A phenylalanine, one helical turn from a pair of aspartates, marked the site on the target, a YfcL family protein. The binder was a nanobody. Every structure and change in binding described here was predicted by computation, and none was measured.

Target sequence: MLSEYESYLLDKIDSRVEHATDDELFAGGYLQGHITLAIAELEQENNMQLEALRARVEESIKKAIKAGELSPPDQVLVLSTWNDLVNSIN

Starting nanobody: QVQLQESGGGLVQPGGSLRLSCAASGFPGPTFEESWVRQAPGEGREWVSVIYNRSGLKYYVDSVKGRFTIARDNVKNTLYLLMDSLKSDDTAVYYCAKRVLLSPFGFYEYWGQGTQVTVSS

Here is the predicted structure of the unmutated complex.
């Protein structure tokens, strides 16, 4: 379940690489780290739900934003890219 | 070896001007994003200005719009922040930050050591 979501999301990010702008490549790579971390945490919690993954990745990104990791334009790009990716699962 | 060196900070009166410089060398590839980030004592980081090298788009935080200008000199490989009409609220350490994409994914982020800007009467 989570491993299928992870494989899909990472494959989707990878498929965009050939035609991506520099900013999109940054956003994809940034998200890959957050997705991988969120899945590892949810597996330890034995929580395999898609909505848990969606919430955990968003929470992880929001913490990084509060820590000052992203400029405001990069925040918009990263969050919109995540929403596009996770919404594509359905 | 990557090096980022900020300069041009100092003590200035309100209404004054400064030009910050960030000289870069030793980067493993072209940068796609170059930034000025400031931090006042006891406060978090604030992204002041960003230039996106491929598109040429520029970002400024609302508090500095119309007063600060980000510029890049590709011949000197130097990033600038031109600061006019300085206010006491602009007092901070100003850092230069630059990002290089990794293949196939990821990025390196490099930071300078910072330069102090102090605006006081």

Residues were numbered sequentially along each chain, with no antibody scheme. That phenylalanine, the target's Phe26, lay against the binder's Phe32 from CDR1 and Arg99 and Phe107 from CDR3. The target's Asp22 and Asp23 were close by, and the site extended to Ile13 and Val17 and to a stretch from Gly68 to Asp74. Each variant was made from the working design, the best so far, and compared with it.

## Variant 1: R99K/L101I/F107L

The CDR3 substitutions R99K/L101I/F107L came out behind in the prediction. The binder's Arg99 had formed a salt bridge with the target's Asp74 and a hydrogen bond to the Glu69 backbone, while Leu101 had rested on the target's Asp22 and Leu25, and Phe107 on Phe26. The variant could not be placed reliably, so although each change looked conservative, the loss could not be traced to any one.

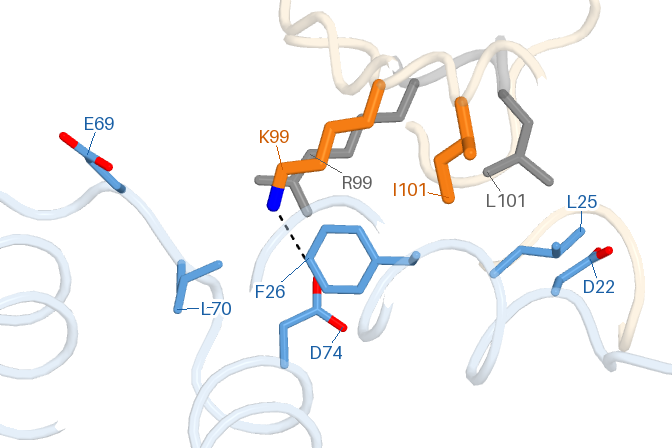
R99K and L101I are shown with old side chains in gray, new ones in orange, and target residues including Asp22, Phe26 and Asp74 in blue. Each close-up shows one of several predicted models, with close polar atoms joined by dashes; the text goes by what most predictions agree on, which may be fewer bonds.

## Variant 2: Y59M

Y59M, in CDR2, was predicted to be deleterious. The tyrosine had lain against the target's Pro72 and Pro73. Proline rings pair well with aromatic faces, which methionine lacks, but without a dependable model of the complex that explanation remained an inference.

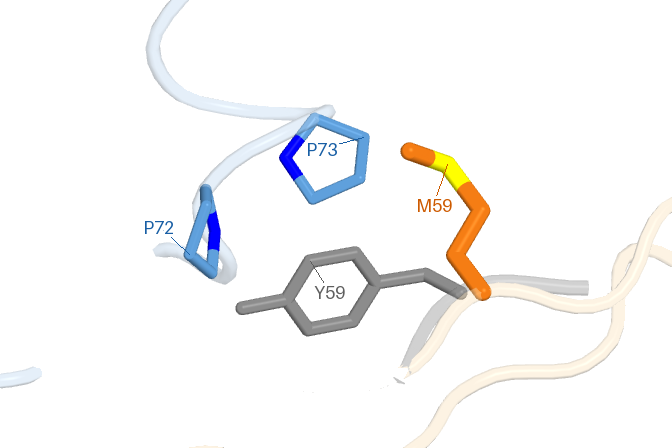
Y59M is laid onto the earlier design's pose beside the target's Pro72 and Pro73.

## Variant 3: Y59K

The predicted effect of Y59K was also negative, and the binding geometry was again uncertain. A flexible, charged lysine was probably a poor replacement for a flat ring against the target's prolines.

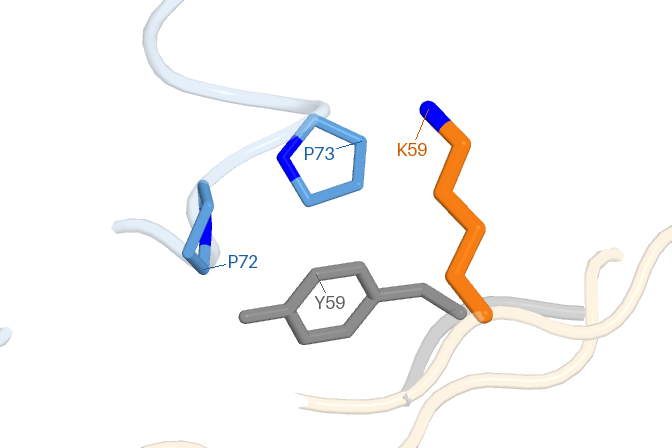
Y59K is overlaid on the earlier pose, with the target's Pro72 and Pro73.

## Variant 4: Y59W

Y59W was predicted to be neutral. Tryptophan covered the target's Pro72 and Pro73 as tyrosine had, although the binder's Tyr52 lost its hydrogen bond to the target's Ser71. A larger ring apparently fitted without offering a net advantage.

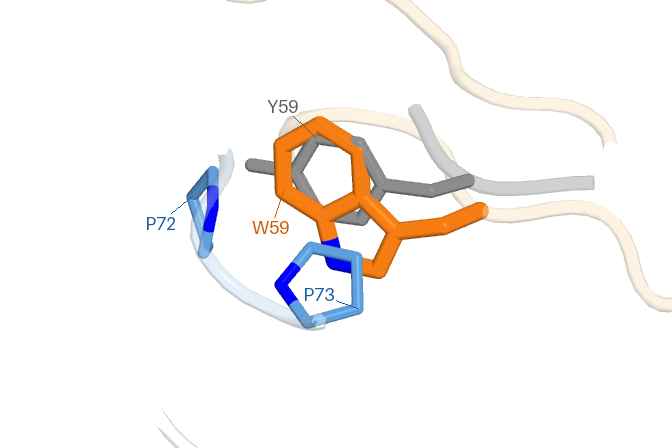
Y59W is shown against the target's Pro72 and Pro73.

## Variant 5: Y59F

Y59F came out level in the prediction. Phenylalanine kept the proline contacts, and the binder's framework residue Trp47 gained one with the target's Glu69. Together, these substitutions suggested that the ring at position 59 mattered and the hydroxyl was dispensable. Tyr59 stayed.

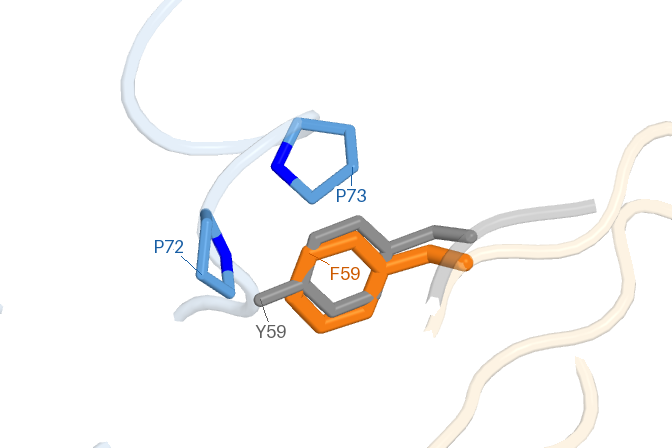
Y59F appears beside the target's Pro72 and Pro73.

## Variant 6: R54Y/Y59F/L101Y

R54Y/Y59F/L101Y, spanning CDR2 and CDR3, was inferior by the score. It removed the arginine that had paired with the target's Asp22 and put a bulky ring where leucine had met Asp22 and Leu25. No trustworthy arrangement emerged. Since Y59F alone had been neutral, suspicion fell on the other substitutions or on the combination.

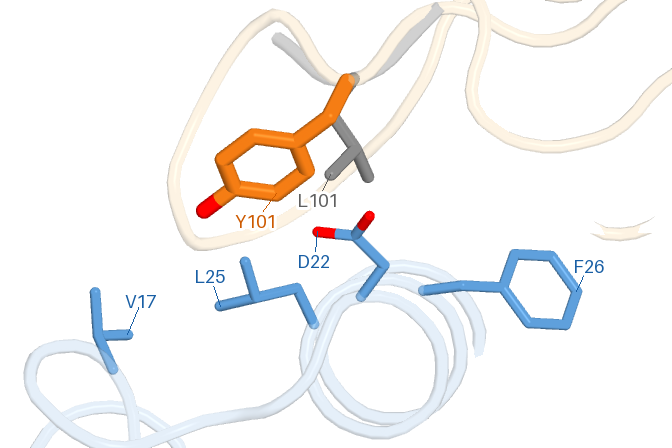
L101Y is shown with the target's Val17, Asp22, Leu25 and Phe26.

## Variant 7: R54K

With R54K in CDR2, predicted affinity was higher. Arginine had made a salt bridge with the target's Asp22; lysine kept that bridge and also settled against the aspartate. The shorter, slimmer side chain may have delivered the same charge with a closer fit. This variant replaced the starting nanobody as the working design.

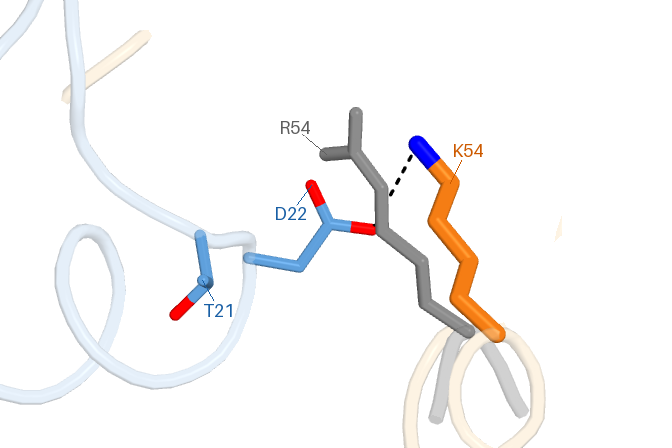
R54K is shown near the target's Thr21 and Asp22.

## Variant 8: Y52L

Y52L, also in CDR2, left predicted affinity about the same. Tyrosine had touched the target's Asp23 and Pro73 and hydrogen-bonded to Ser71, whereas leucine reached only Asp23. Other binder residues may have compensated: Phe32 met the target's Asp23, Glu33 bonded to Ser71, and Val50 reached Pro73. The working design kept Tyr52.

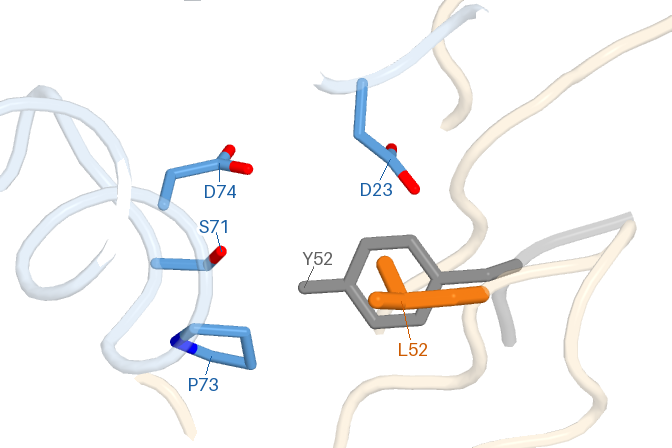
Y52L appears among the target's Asp23, Ser71, Pro73 and Asp74.

## Variant 9: F32V/L101K/P104L

F32V/L101K/P104L came out ahead in the prediction. In CDR1, Val32 stayed on the target's Asp22 but gave up Phe26. In CDR3, Lys101 exchanged leucine's packing on the target's Asp22 and Leu25 for a salt bridge to Asp22, and Leu104 covered the target's Val17 and Leu25, where proline had reached only Val17.

The binder's Phe107 also picked up Leu25, while the losses included the bond from its Arg99 to the target's Glu69 backbone. Better charge pairing and nonpolar coverage plausibly outweighed the costs, though no substitution could be credited alone. All were carried forward.

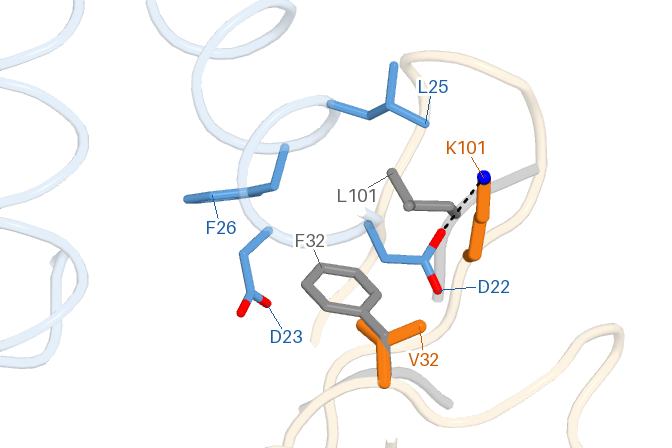
L101K and F32V are shown with the target's Asp22, Asp23, Leu25 and Phe26.

## Variant 10: E109M

E109M, in CDR3, was predicted to be beneficial. Neither side chain made a lasting contact with the target, so contacts did not explain the gain. Removing a negative charge might have eased the approach to an acidic protein, or altered how the loop sat. Met109 joined the working design.

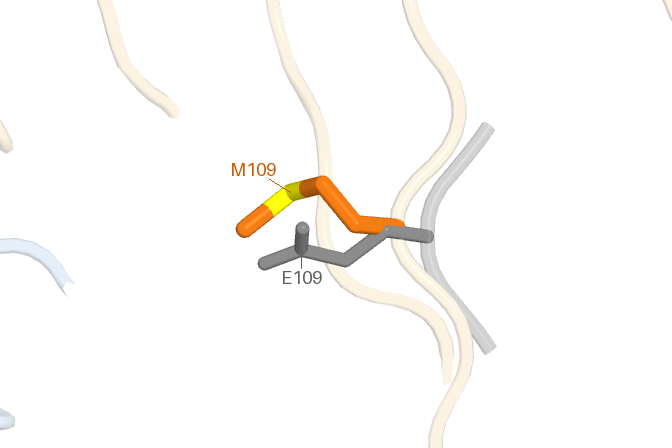
E109M is shown with no target residue near enough to draw.

## Variant 11: L104Y

Predicted affinity was lower with L104Y. Leucine had fitted against the target's Val17 and Leu25, but tyrosine only grazed Leu25. Its long, rigid ring was probably the wrong shape for this aliphatic patch.

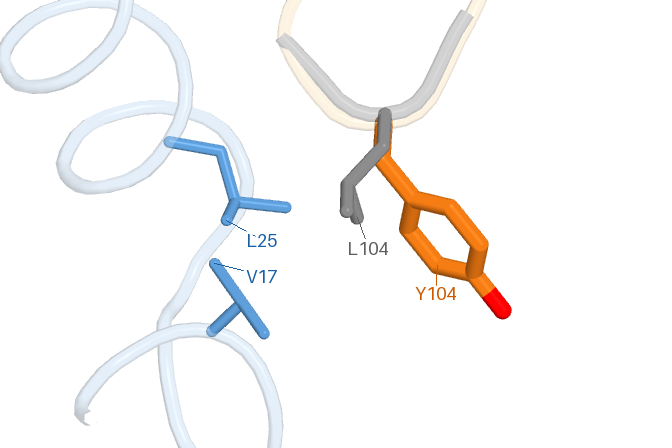
L104Y is shown beside the target's Val17 and Leu25.

## Variant 12: F105I

The CDR3 substitution F105I had a negative predicted effect. Phenylalanine had spread across the target's Ile13, Val17, Leu25, Gly28, Gly29 and Gln32. Isoleucine merely brushed part of that surface, and the binder's Leu104 lost touch with Leu25. Glycines can leave a hollow on a helix, which a broad ring likely filled better than a short, branched chain.

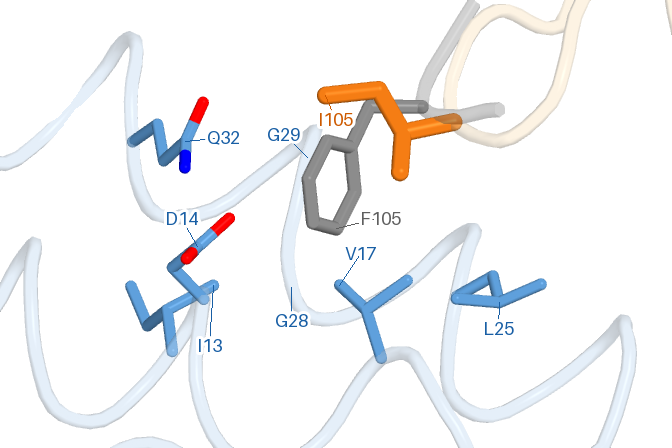
F105I appears with target residues including Ile13, Val17, Leu25, Gly28, Gly29 and Gln32.

## Variant 13: E33K

E33K, a charge reversal in CDR1, was about equal by the score. Glutamate had sat near the like charge of the target's Asp74; lysine formed a salt bridge with it and a hydrogen bond to Ser71. These attractive contacts did not account for the flat outcome, though the cost of stripping water from charged groups can offset their pairing. Glu33 remained.

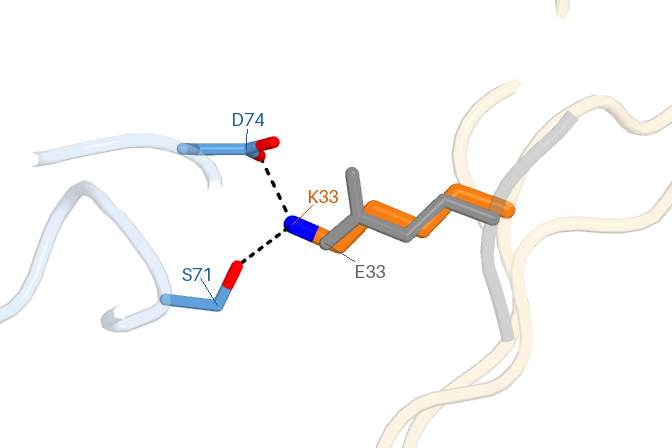
E33K is shown with the target's Ser71 and Asp74.

## Variant 14: K101M

K101M fell behind in the prediction. Methionine still touched the target's Asp22 but could not form the salt bridge. Contacts shifted elsewhere too, with the binder's Glu33 replacing Tyr52 as the hydrogen-bond partner of the target's Ser71. Because methionine resembles lysine in size, the comparison pointed to the positive charge as the useful feature at position 101.

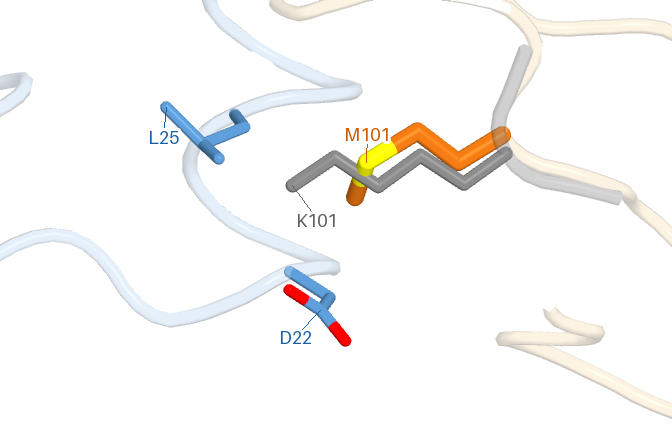
K101M is shown near the target's Asp22 and Leu25.

## Variant 15: L104A

L104A was predicted to be deleterious. Alanine scarcely reached the target's Val17 and Leu25, and new contacts from the binder's Phe105 and Phe107, to the target's Asp14 and Asp22 respectively, did not make up the difference. With both tyrosine and alanine behind leucine, this position seemed to suit a medium-sized aliphatic side chain.

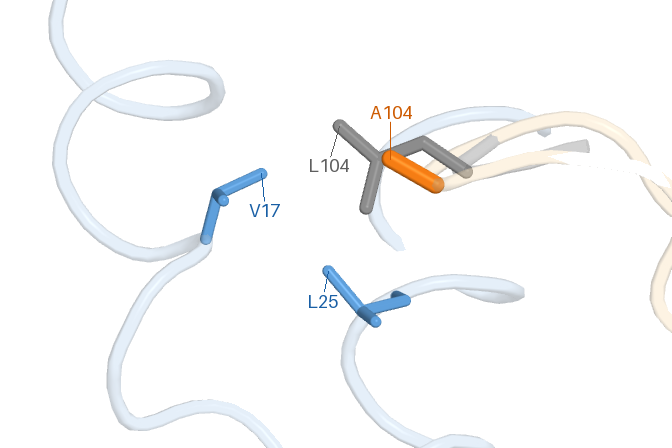
L104A appears opposite the target's Val17 and Leu25.

## Variant 16: F105E

With F105E, predicted affinity was far lower. Of the ring's broad packing, only the contact with the target's Val17 survived, and the new carboxylate lay near the target's Asp14. Charge repulsion on top of lost nonpolar burial probably explained why glutamate cost more than isoleucine had.

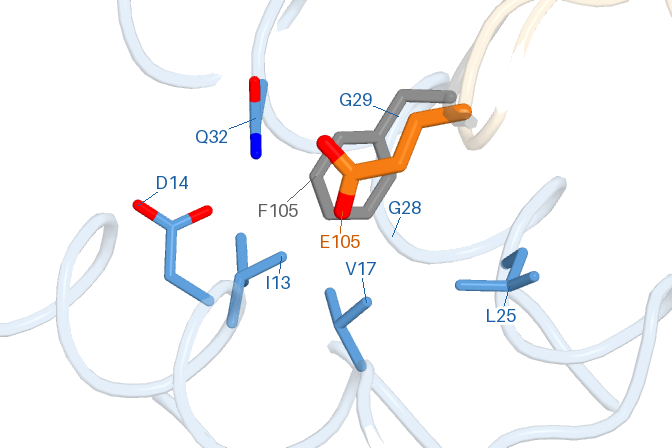
F105E is shown among target residues including Ile13, Asp14, Val17 and Leu25.

## Variant 17: Y52M/R99Y/F105Y

Y52M/R99Y/F105Y came out far behind in the prediction. The binder's Met52 kept the target's Pro73 but lost tyrosine's other contacts, including hydrogen bonds to Ser71 and Asp74. Tyr99 still lay on the target's Phe26, without arginine's salt bridge to Asp74. Tyr105 retained most of phenylalanine's packing and added a hydrogen bond to the target's Asp14. Depriving Asp74 of its polar partners was a plausible cause, but none of these substitutions was tested alone.

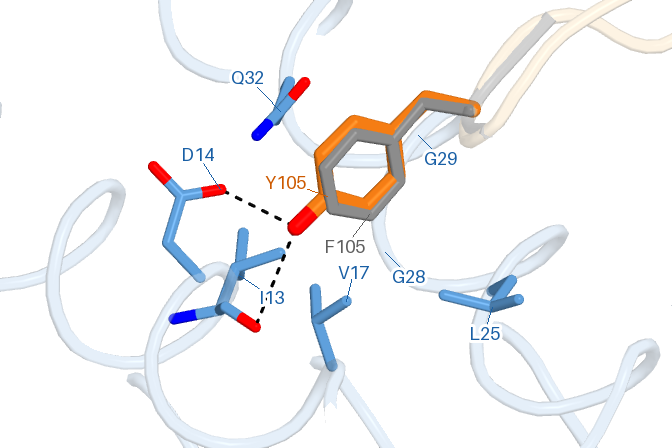
F105Y is shown with target residues including Ile13, Asp14, Val17, Leu25, Gly28 and Gly29.

## Variant 18: Y59F

Y59F, now made in the updated working design, was again predicted to be neutral. Either ring rested on the target's Pro72 and Pro73, supporting the inference that the hydroxyl added little. Tyrosine was retained.

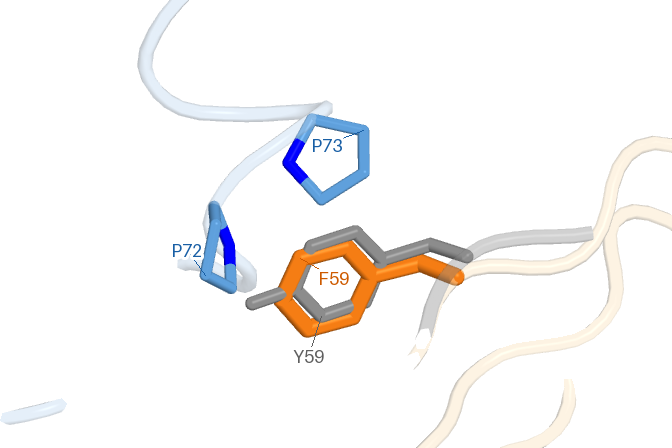
Y59F is shown next to the target's Pro72 and Pro73.

## Variant 19: K54N

The predicted effect of K54N was negligible. Asparagine lost the salt bridge to the target's Asp22 and only skimmed Thr21, Asp22 and Asp23. The binder's Val50 gained the target's Pro73, while Glu33 took over the Ser71 hydrogen bond from Tyr52 but came near the negative Asp23. The bridge from position 54 thus looked dispensable, perhaps because the binder's Lys101 also paired with Asp22. Lys54 stayed.

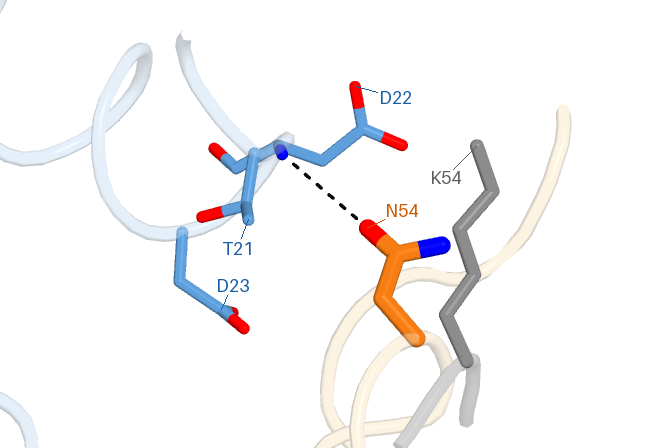
K54N appears beside the target's Thr21, Asp22 and Asp23.

## What the predictions favored

The best design overall was variant 10, which carried F32V/R54K/L101K/P104L/E109M. It came out far ahead of the starting nanobody in the prediction, and its interface was modelled with confidence.

Final nanobody: QVQLQESGGGLVQPGGSLRLSCAASGFPGPTVEESWVRQAPGEGREWVSVIYNKSGLKYYVDSVKGRFTIARDNVKNTLYLLMDSLKSDDTAVYYCAKRVKLSLFGFYMYWGQGTQVTVSS

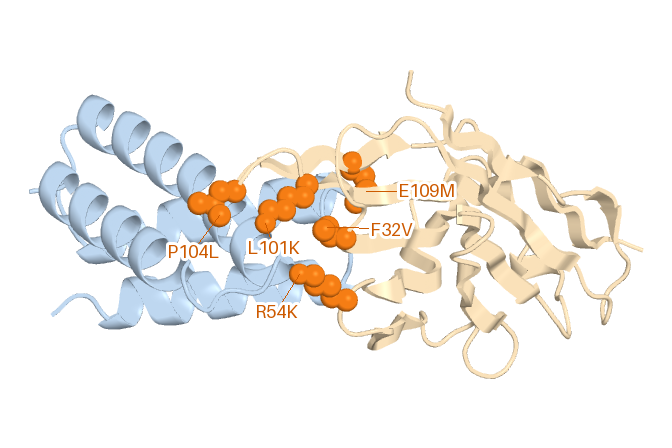
The whole final complex is shown with the target in pale blue, the binder in pale orange, and side chains that differ from the start as orange spheres.

On the target's nonpolar surfaces, the predictions favored matching shape. That meant phenylalanine at binder position 105, over the target's Gly28 and Gly29 and their neighbors, leucine at 104 against Val17 and Leu25, and an aromatic ring at 59 against Pro72 and Pro73. The binder's Phe107 covered the target's Leu25 and Phe26, and its Trp47 lay along Leu70 to Pro72, though neither was varied alone.

At the target's acidic residues, the favored design placed lysine at binder position 101 against Asp22 and arginine at 99 against Asp74 and Phe26, although Arg99 was only ever changed in combination. Lysine was preferred to arginine at 54, where asparagine later did about as well. Leucine at 52 and lysine at 33 were tolerated, and methionine was preferred to glutamate at 109 without any steady contact.

The changes to avoid, by these predictions, were losing the ring at 59 or 105, removing the charge at 101, making 104 much smaller or bulkier, and, most costly among the single substitutions, putting an acidic side chain at 105 beside the target's Asp14.